Side-chain changes in a minibinder against a metallo-beta-lactamase domain protein

The binder covers a helical patch on a metallo-beta-lactamase domain-containing protein from Actinomycetes. The patch combines nonpolar side chains, including a methionine, with several histidines and a positively charged arginine.

Target sequence: MHITHYGHACVLVDVPGATGSARVLIDPGTYSRDFEDLRDLDLVLITHAHPDHLDADRLRVLLADNPGARVVHGPGAATALAEHAGRTHLAHPGETLTLAGVEIAVTGGEHARIHPDLPGSDNNGYLLAGSLFHPGDALDPPPAPVDTLLVPAGGPWMKLGEGVDYLRSVAPRVAIPIHQAGLAPAHQRMHHHLLGSLAPAGTDVVVLEHAVPHAP

Starting binder, 92 residues: SLLAEVERKVSKIKAEDAGRMSEYVKAVADVLLRSGLPEDEAMKIAEKAFGKAISEAFPDDADLRQDVFYESMVGVLERFDEEEERRKRRLQ

Predicted complex (target, then binder):
Amino acid sequence: MHITHYGHACVLVDVPGATGSARVLIDPGTYSRDFEDLRDLDLVLITHAHPDHLDADRLRVLLADNPGARVVHGPGAATALAEHAGRTHLAHPGETLTLAGVEIAVTGGEHARIHPDLPGSDNNGYLLAGSLFHPGDALDPPPAPVDTLLVPAGGPWMKLGEGVDYLRSVAPRVAIPIHQAGLAPAHQRMHHHLLGSLAPAGTDVVVLEHAVPHAP
Amino acid sequence: SLLAEVERKVSKIKAEDAGRMSEYVKAVADVLLRSGLPEDEAMKIAEKAFGKAISEAFPDDADLRQDVFYESMVGVLERFDEEEERRKRRLQ
């Protein structure tokens, strides 16, 4: 398995299979860069419809250039993805799907709350191949133990300490910080440092270089 | 040791210094930049030194300790960025 970070919540995951690798892109959003030139995508997974996880304009171009790609999303993204009907697959928390030879276990259901006085929204977490978990904008436990956790490093819906406690509770072998684009550069590095410094024993916190494939 | 040198730079932090950490931050950053360590290793040293000194200087105010610690650590990173920008300008 190779993981490439395109900024914020956007990752490409190359999942090995019996007939070759499946190419799975997750959350191509407005704070993410350099995903528009990707080709041979098998799947695009959308955790939720916020613009920083779903750039509708760049997704349209991306899907035109990746005609074999299917889009997996939760109920809250259905309207934003309606123009792609025929290529979409609605998935709910608790479901397990196999698409393009990749097992996808779906969990979560709710976006982390910024404040009780603001409307709630939905969010799907995705466990790929029983190995890599992308929580979206939530700190929900994966549906099973995981090798690799994409751990949110910041945002208006979390304190960093909640991210640390989440990382400790999951205790993956590898943790990759995501969702840092709203932080100034020095604060991004400070959040990354503290995730590493406070990580549980046996967890390696790895900050990915932009657009460079990494094998965890 | 490098940790001991960095600890000496922050050994005199007192409660009244909470709004005046820039001199300590500069001193720590200068030592770490001269050391040539990768940033992640340098920050582990800064964390240990500031963590100890700030815990000792602010024993009764957990929120202030957290704020002073966080801003001091970010301050070191900002000075690393300033030095990187100076290096880039010299190479142009």
């Amino acid at each position: 398995m190779h993981i490439t970070h395109y900024g914020h919540a956007c990752v490409l995951v190359d999942v090995p299979g019996a007939t070759g690798s499946a190419r799975v892109l997750i959350d191509p959003g407005t704070y993410s860069r350099d995903f528009e030139d990707l080709r041979d995508l098998d799947l695009v997974l959308i955790t939720h419809a916020h613009p920083d996880h779903l750039d509708a304009d760049r997704l349209r171009v991306l899907l035109a250039d990746n005609p074999g790609a299917r889009v997996v999303h939760g109920p809250g993204a259905a309207t934003a993805l309606a123009e792609h009907a025929g290529r979409t697959h609605l998935a709910h928390p608790g479901e397990t799907l196999t698409l393009a030879g990749v097992e996808i276990a779906v969990t979560g259901g709710e976006h982390a709350r910024i404040h009780p006085d603001l409307p709630g929204s939905d969010n799907n977490g995705y466990l790929l191949a029983g190995s890599l978990f992308h929580p979206g904008d939530a700190l929900d436990p994966p549906p099973a133990p995981v090798d690799t956790l994409l751990v949110p490093a910041g945002g208006p819906w979390m304190k960093l300490g909640e991210g640390v406690d989440y990382l400790r509770s999951v205790a993956p072998r590898v943790a990759i910080p995501i969702h840092q684009a709203g932080l100034a550069p020095a604060h991004q590095r400070m959040h990354h440092h503290l995730l590493g410094s406070l990580a549980p024993a046996g967890t390696d916190v790895v900050v990915l270089e932009h657009a460079v494939p990494h094998a965890p | 040791s490098l940790l001991a040198e960095v600890e000496r730079k922050v050994s005199k932090i007192k409660a009244e210094d909470a709004g005046r950490m820039s001199e300590y931050v500069k001193a720590v950053a200068d030592v770490l930049l001269r050391s040539g360590l990768p940033e992640d290793e340098a920050m582990k040293i800064a964390e240990k030194a500031f963590g100890k000194a700030i815990s000792e200087a602010f024993p009764d105010d957990a929120d202030l300790r957290q704020d002073v610690f966080y801003e001091s650590m970010v301050g070191v990173l900002e000075r690393f960025d300033e030095e990187e920008e100076r290096r880039k300008r010299r190479l142009q």

All structures here are computed, and the effect of each change is inferred from a model's score for the predicted interface, with nothing measured.

The binder uses its third and fourth helices. From helix 3, Glu39 forms a salt bridge with target Arg189, Met43 rests against His193, and Glu47 hydrogen-bonds to His193 and Ser197. From helix 4, Tyr70 hydrogen-bonds to target His187 and His191 and joins Met73, Val74 and Leu77 around Met190, while Asp81 also pairs with Arg189. Each step alters the parent, meaning the best design so far.

The first step, E39K, sharply decreases predicted affinity. Binder Glu39 lies against target Arg189 and complements its charge, whereas the lysine variant cannot be placed on the target with confidence. The charge reversal probably replaces attraction with repulsion. The starting design remains the parent.

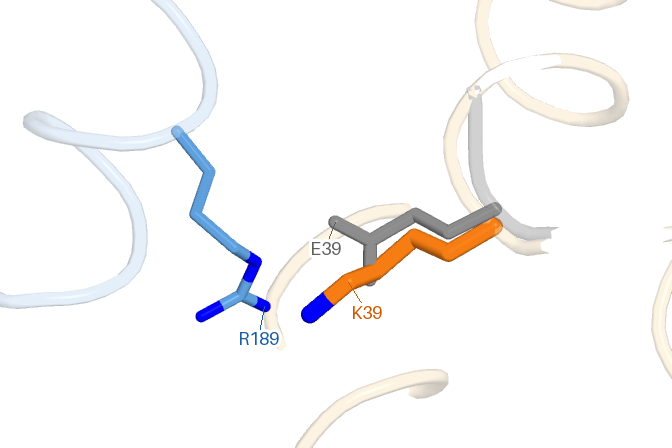
E39K beside target Arg189, with the variant laid onto the parent's pose, the old side chain gray, the new one orange and the target's residues blue. The close-ups each come from a single predicted structure, whose polar contacts are dashed; some don't hold up in repeat predictions, and the text doesn't count them.

S22P + V25S is predicted to strengthen binding, and this variant becomes the parent. Both positions lie in binder helix 2 and make no lasting contact with the target before or after. The contacts do not explain the gain, and neither change can be credited alone.

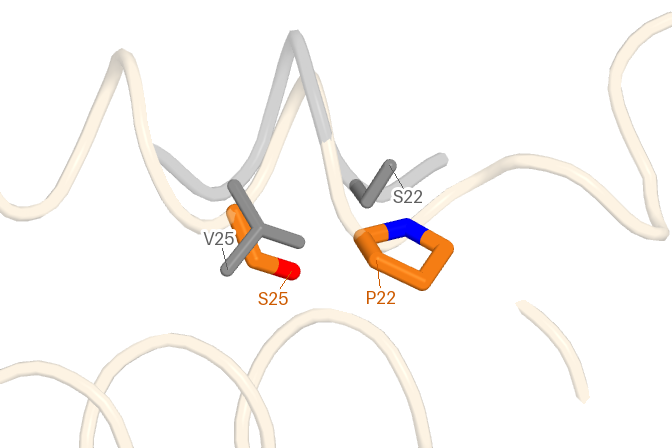
S22P + V25S, with no target residue near enough to draw.

E78D + D81E is computed to be highly unfavorable and is discarded. In the parent, binder Glu78 grazes target Ala186 and Asp81 pairs with Arg189; the variant has no reliable binding mode. Both charges are conserved, so side-chain reach may matter, although the two changes cannot be separated.

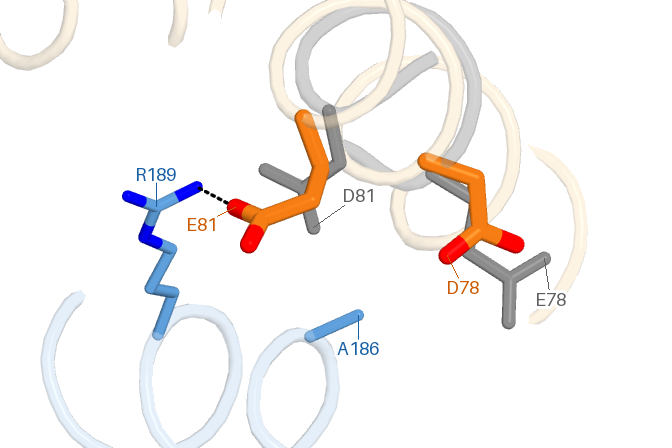
E78D + D81E near target Ala186 and Arg189.

With E39I + L77I, predicted affinity decreases greatly, and the parent stands. Binder Ile39 has no charge for a salt bridge and only brushes target Arg189. Ile77 still meets Ala186, Arg189 and Met190 but lacks the backbone hydrogen bond that Leu77 makes to Arg189. Binder Val74 also loses touch with His187. The missing charge is a plausible cause, but either change could contribute.

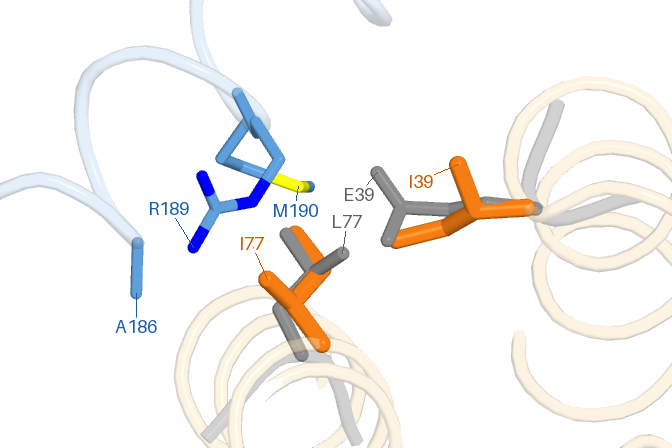
E39I + L77I with target Ala186, Arg189 and Met190.

Y70I is far inferior by the score and is rejected. In the parent, binder Tyr70 hydrogen-bonds to target His187 and His191 and lies against both, as well as Met190 and Leu194. With isoleucine, the model finds no convincing arrangement of the complex. A short, branched hydrocarbon presumably cannot replace a broad ring bearing a hydroxyl.

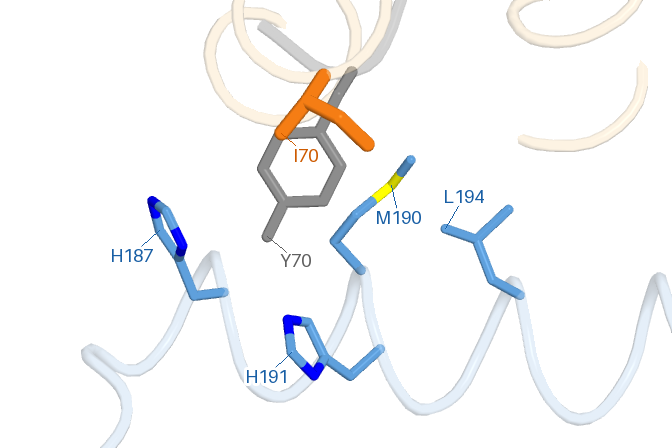
Y70I among target His187, Met190, His191 and Leu194.

R79H increases predicted affinity and is carried forward. Although position 79 is on binder helix 4, neither arginine nor histidine there touches the target consistently, so the contacts leave this gain unexplained.

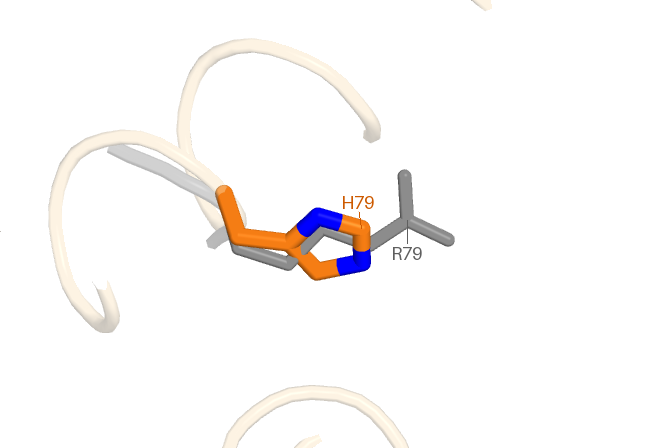
R79H, with no target residue within drawing range.

E39Y is predicted to weaken binding severely and is dropped. The salt bridge from binder Glu39 to target Arg189 is unavailable to a neutral tyrosine, and the variant's placement is uncertain. Lysine, isoleucine and tyrosine all lack the negative charge, which suggests that this is what the position needs.

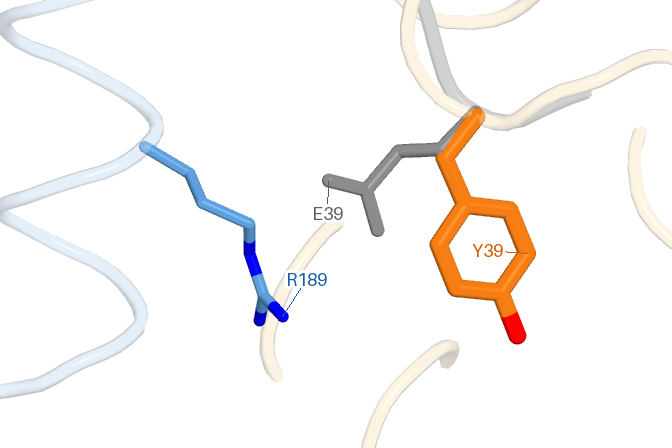
E39Y next to target Arg189.

V74I is computed to be unfavorable, leaving the parent in place. Binder Ile74 sits against target His187 and Met190 just as valine does. The unchanged partners offer no clear explanation, though the extra carbon may crowd a snug site.

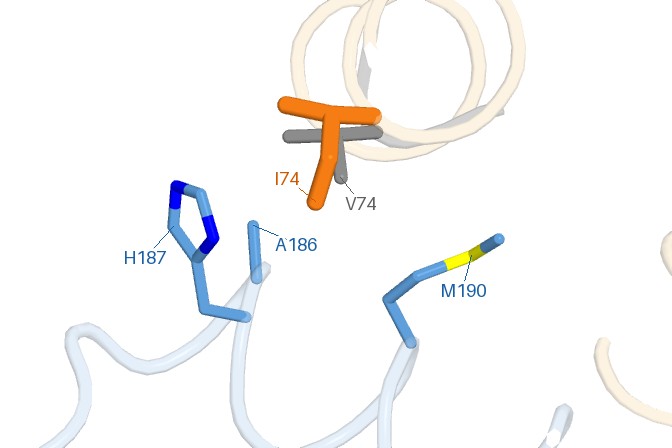
V74I facing target Ala186, His187 and Met190.

For E47D + Y70M, predicted affinity decreases steeply, and the pair is set aside. Binder Asp47 keeps the glutamate's packing and hydrogen bond with target His193 but no longer bonds to Ser197. Met70 retains the nonpolar contacts with Met190 and Leu194 while giving up His187 and His191. Both changes remove polar interactions, so this step alone cannot apportion the loss.

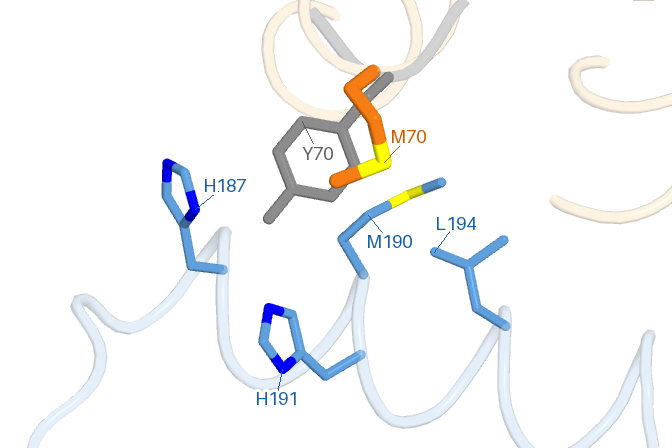
The Y70M change with target His187, Met190, His191 and Leu194.

M43Y is inferior by the score and is not retained. Binder Met43 rests on target His193, and tyrosine extends the contact to Met190, while binder Glu39 gains a hydrogen bond to His193. However, Glu47 loses both its bond and its packing with His193, and Tyr70 no longer packs against His191. The ring seems to make room for itself at its neighbors' expense.

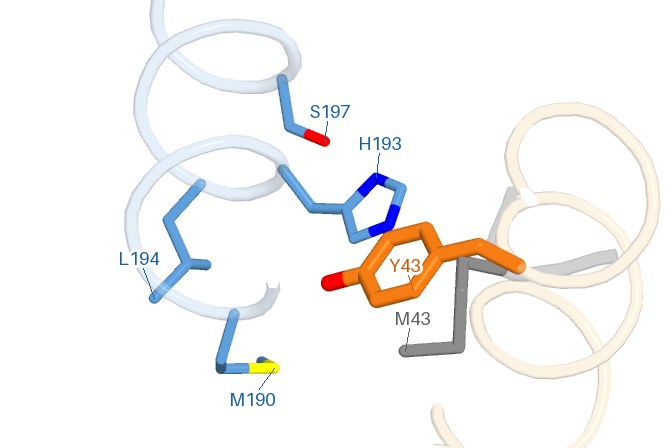
M43Y beside target Met190, His193, Leu194 and Ser197.

V74L is predicted to weaken binding greatly, so valine stays. Binder Leu74 keeps target His187 but trades Met190 for Ala186, and Leu77 loses its backbone hydrogen bond to Arg189. Together with V74I, this suggests that the site has little room for a side chain larger than valine.

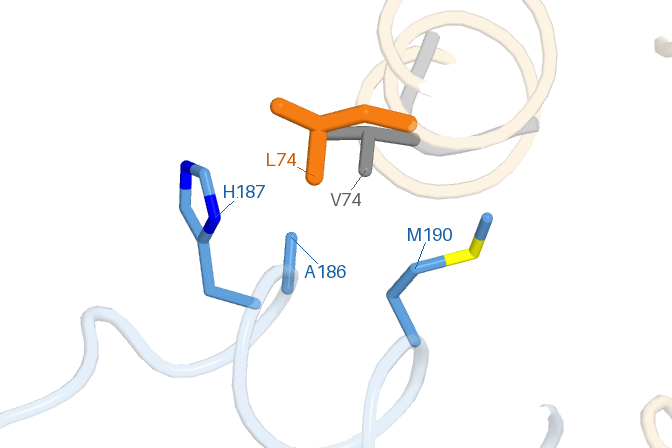
V74L against target Ala186, His187 and Met190.

F69R + E78N is computed to be strongly unfavorable, and the parent is kept. Binder Phe69 lightly touches target Met190 and Leu194, whereas Arg69 makes no persistent contact. Asn78 grazes Ala186 much as glutamate does. On binder helix 3, Met43 loses His193 and Glu47 loses its bond to Ser197. Removing a nonpolar ring or making the binder more positive could disturb the fit, but neither change is tested alone.

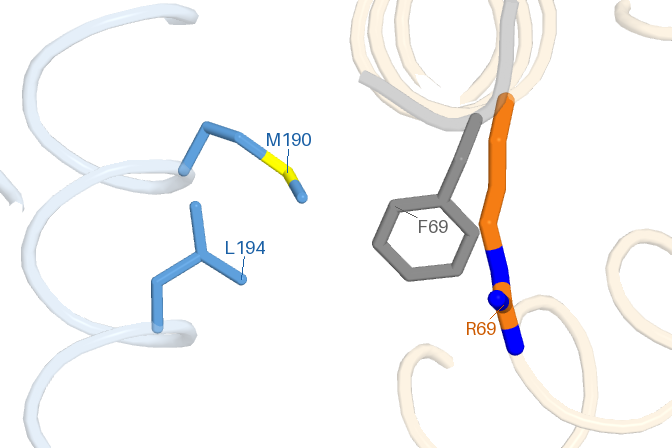
The F69R change near target Met190 and Leu194.

Y70L + L77Y greatly decreases predicted affinity and is rejected. The parent uses Tyr70 at target His187 and His191 and Leu77 against Ala186, Arg189 and Met190; exchanging them leaves no dependable model of the complex. Since replacing Tyr70 is damaging on its own in Y70I, the result says little about tyrosine at position 77.

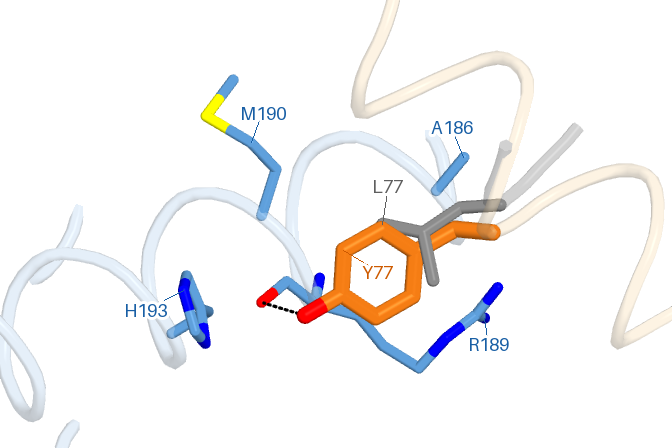
The L77Y change with target Ala186, Arg189, Met190 and His193.

E47D alone is superior by the score and gives a new parent. Binder Asp47 gives up the hydrogen bond to target Ser197 but still bonds to and packs against His193, which binder Met73 now touches too. The shorter acid may let the binder settle more closely around this histidine. The result also points to Y70M as the likely source of the loss in E47D + Y70M.

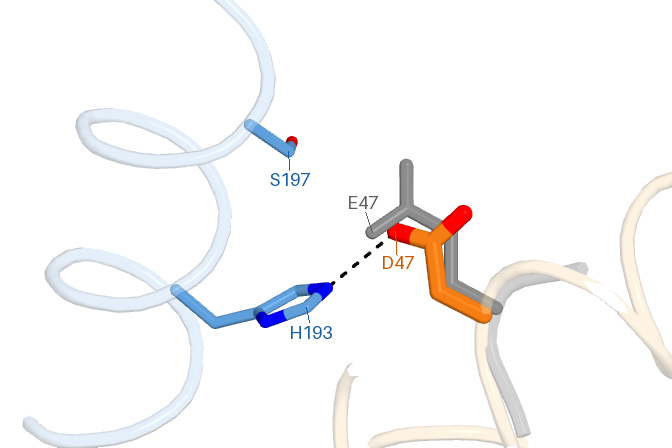
E47D beside target His193 and Ser197.

Y70L + M73L is predicted to weaken binding substantially, and neither change is kept. Binder Leu70 loses target His187 and His191 and only skims Met190 and Leu194. Where Met73 lies against Met190 and His193, Leu73 makes just a glancing contact with His193. The loss fits the other Tyr70 replacements, and the share due to M73L is unknown.

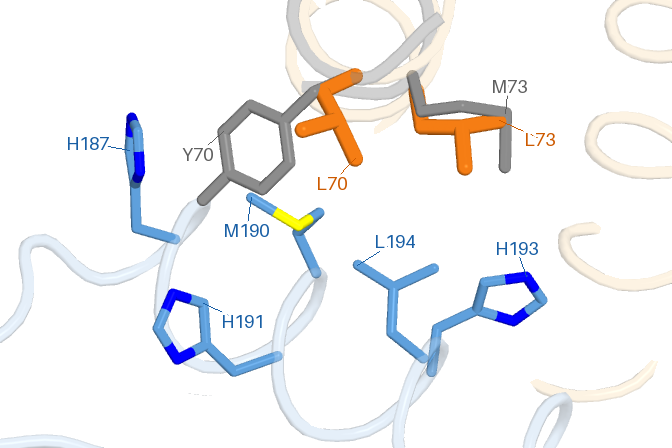
Y70L + M73L with target His187, Met190, His191, His193 and Leu194.

M43W is computed to be very unfavorable and is discarded. Binder Trp43 spreads beyond target His193 to Met190, Leu194 and Ser197, and binder Glu39 again gains a hydrogen bond to His193. Yet Asp47 and Met73 both lose their hold on that histidine. As with tyrosine, a bulky ring appears to displace interactions more useful than those it adds.

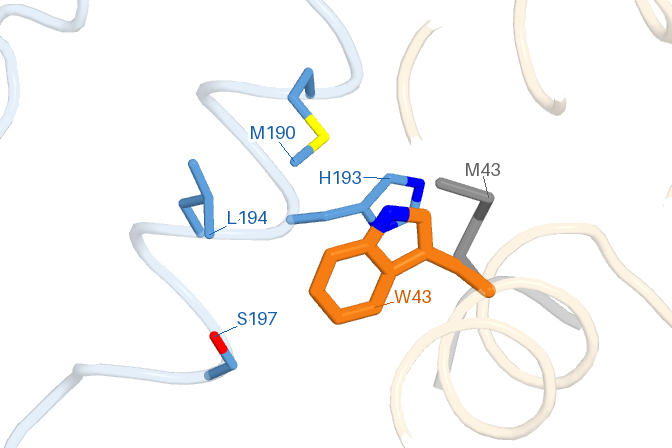
M43W among target Met190, His193, Leu194 and Ser197.

The best design overall carries S22P + V25S + E47D + R79H. It is far superior to the start by the score, and its interface is predicted with confidence.

Final binder: SLLAEVERKVSKIKAEDAGRMPEYSKAVADVLLRSGLPEDEAMKIADKAFGKAISEAFPDDADLRQDVFYESMVGVLEHFDEEEERRKRRLQ

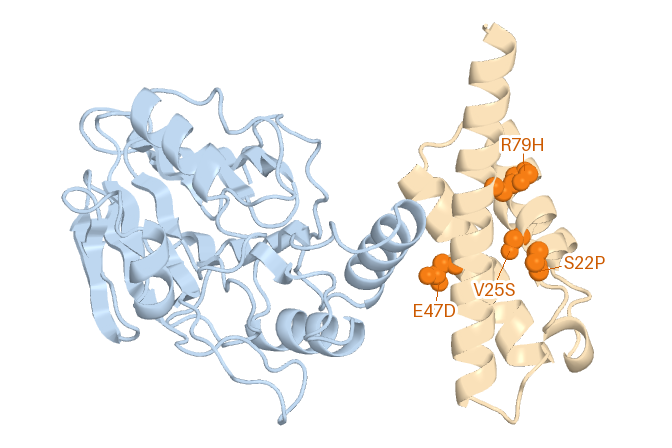
The whole final complex, with the target pale blue, the binder pale orange and the side chains that differ from the start as orange spheres.

On this target, the predictions favor a nonpolar center with matched polar groups around it. Binder Met73, Val74 and Leu77 cover target Met190, with compact valine preferred at 74. Position 70 favors tyrosine, which joins this packing while hydrogen-bonding to target His187 and His191. Target Arg189 is met by acids at binder positions 39 and 81, the evidence being firmer for Glu39. Target His193 is best served by a flexible methionine at 43 and a short aspartate at 47, while a bond to Ser197 appears dispensable.

The predictions disfavor removing the negative charge at 39, replacing Tyr70 with an aliphatic residue, enlarging Val74 or placing a large ring at 43. A side chain that touches more of the target can still lower predicted affinity, apparently by disturbing what its neighbors already do.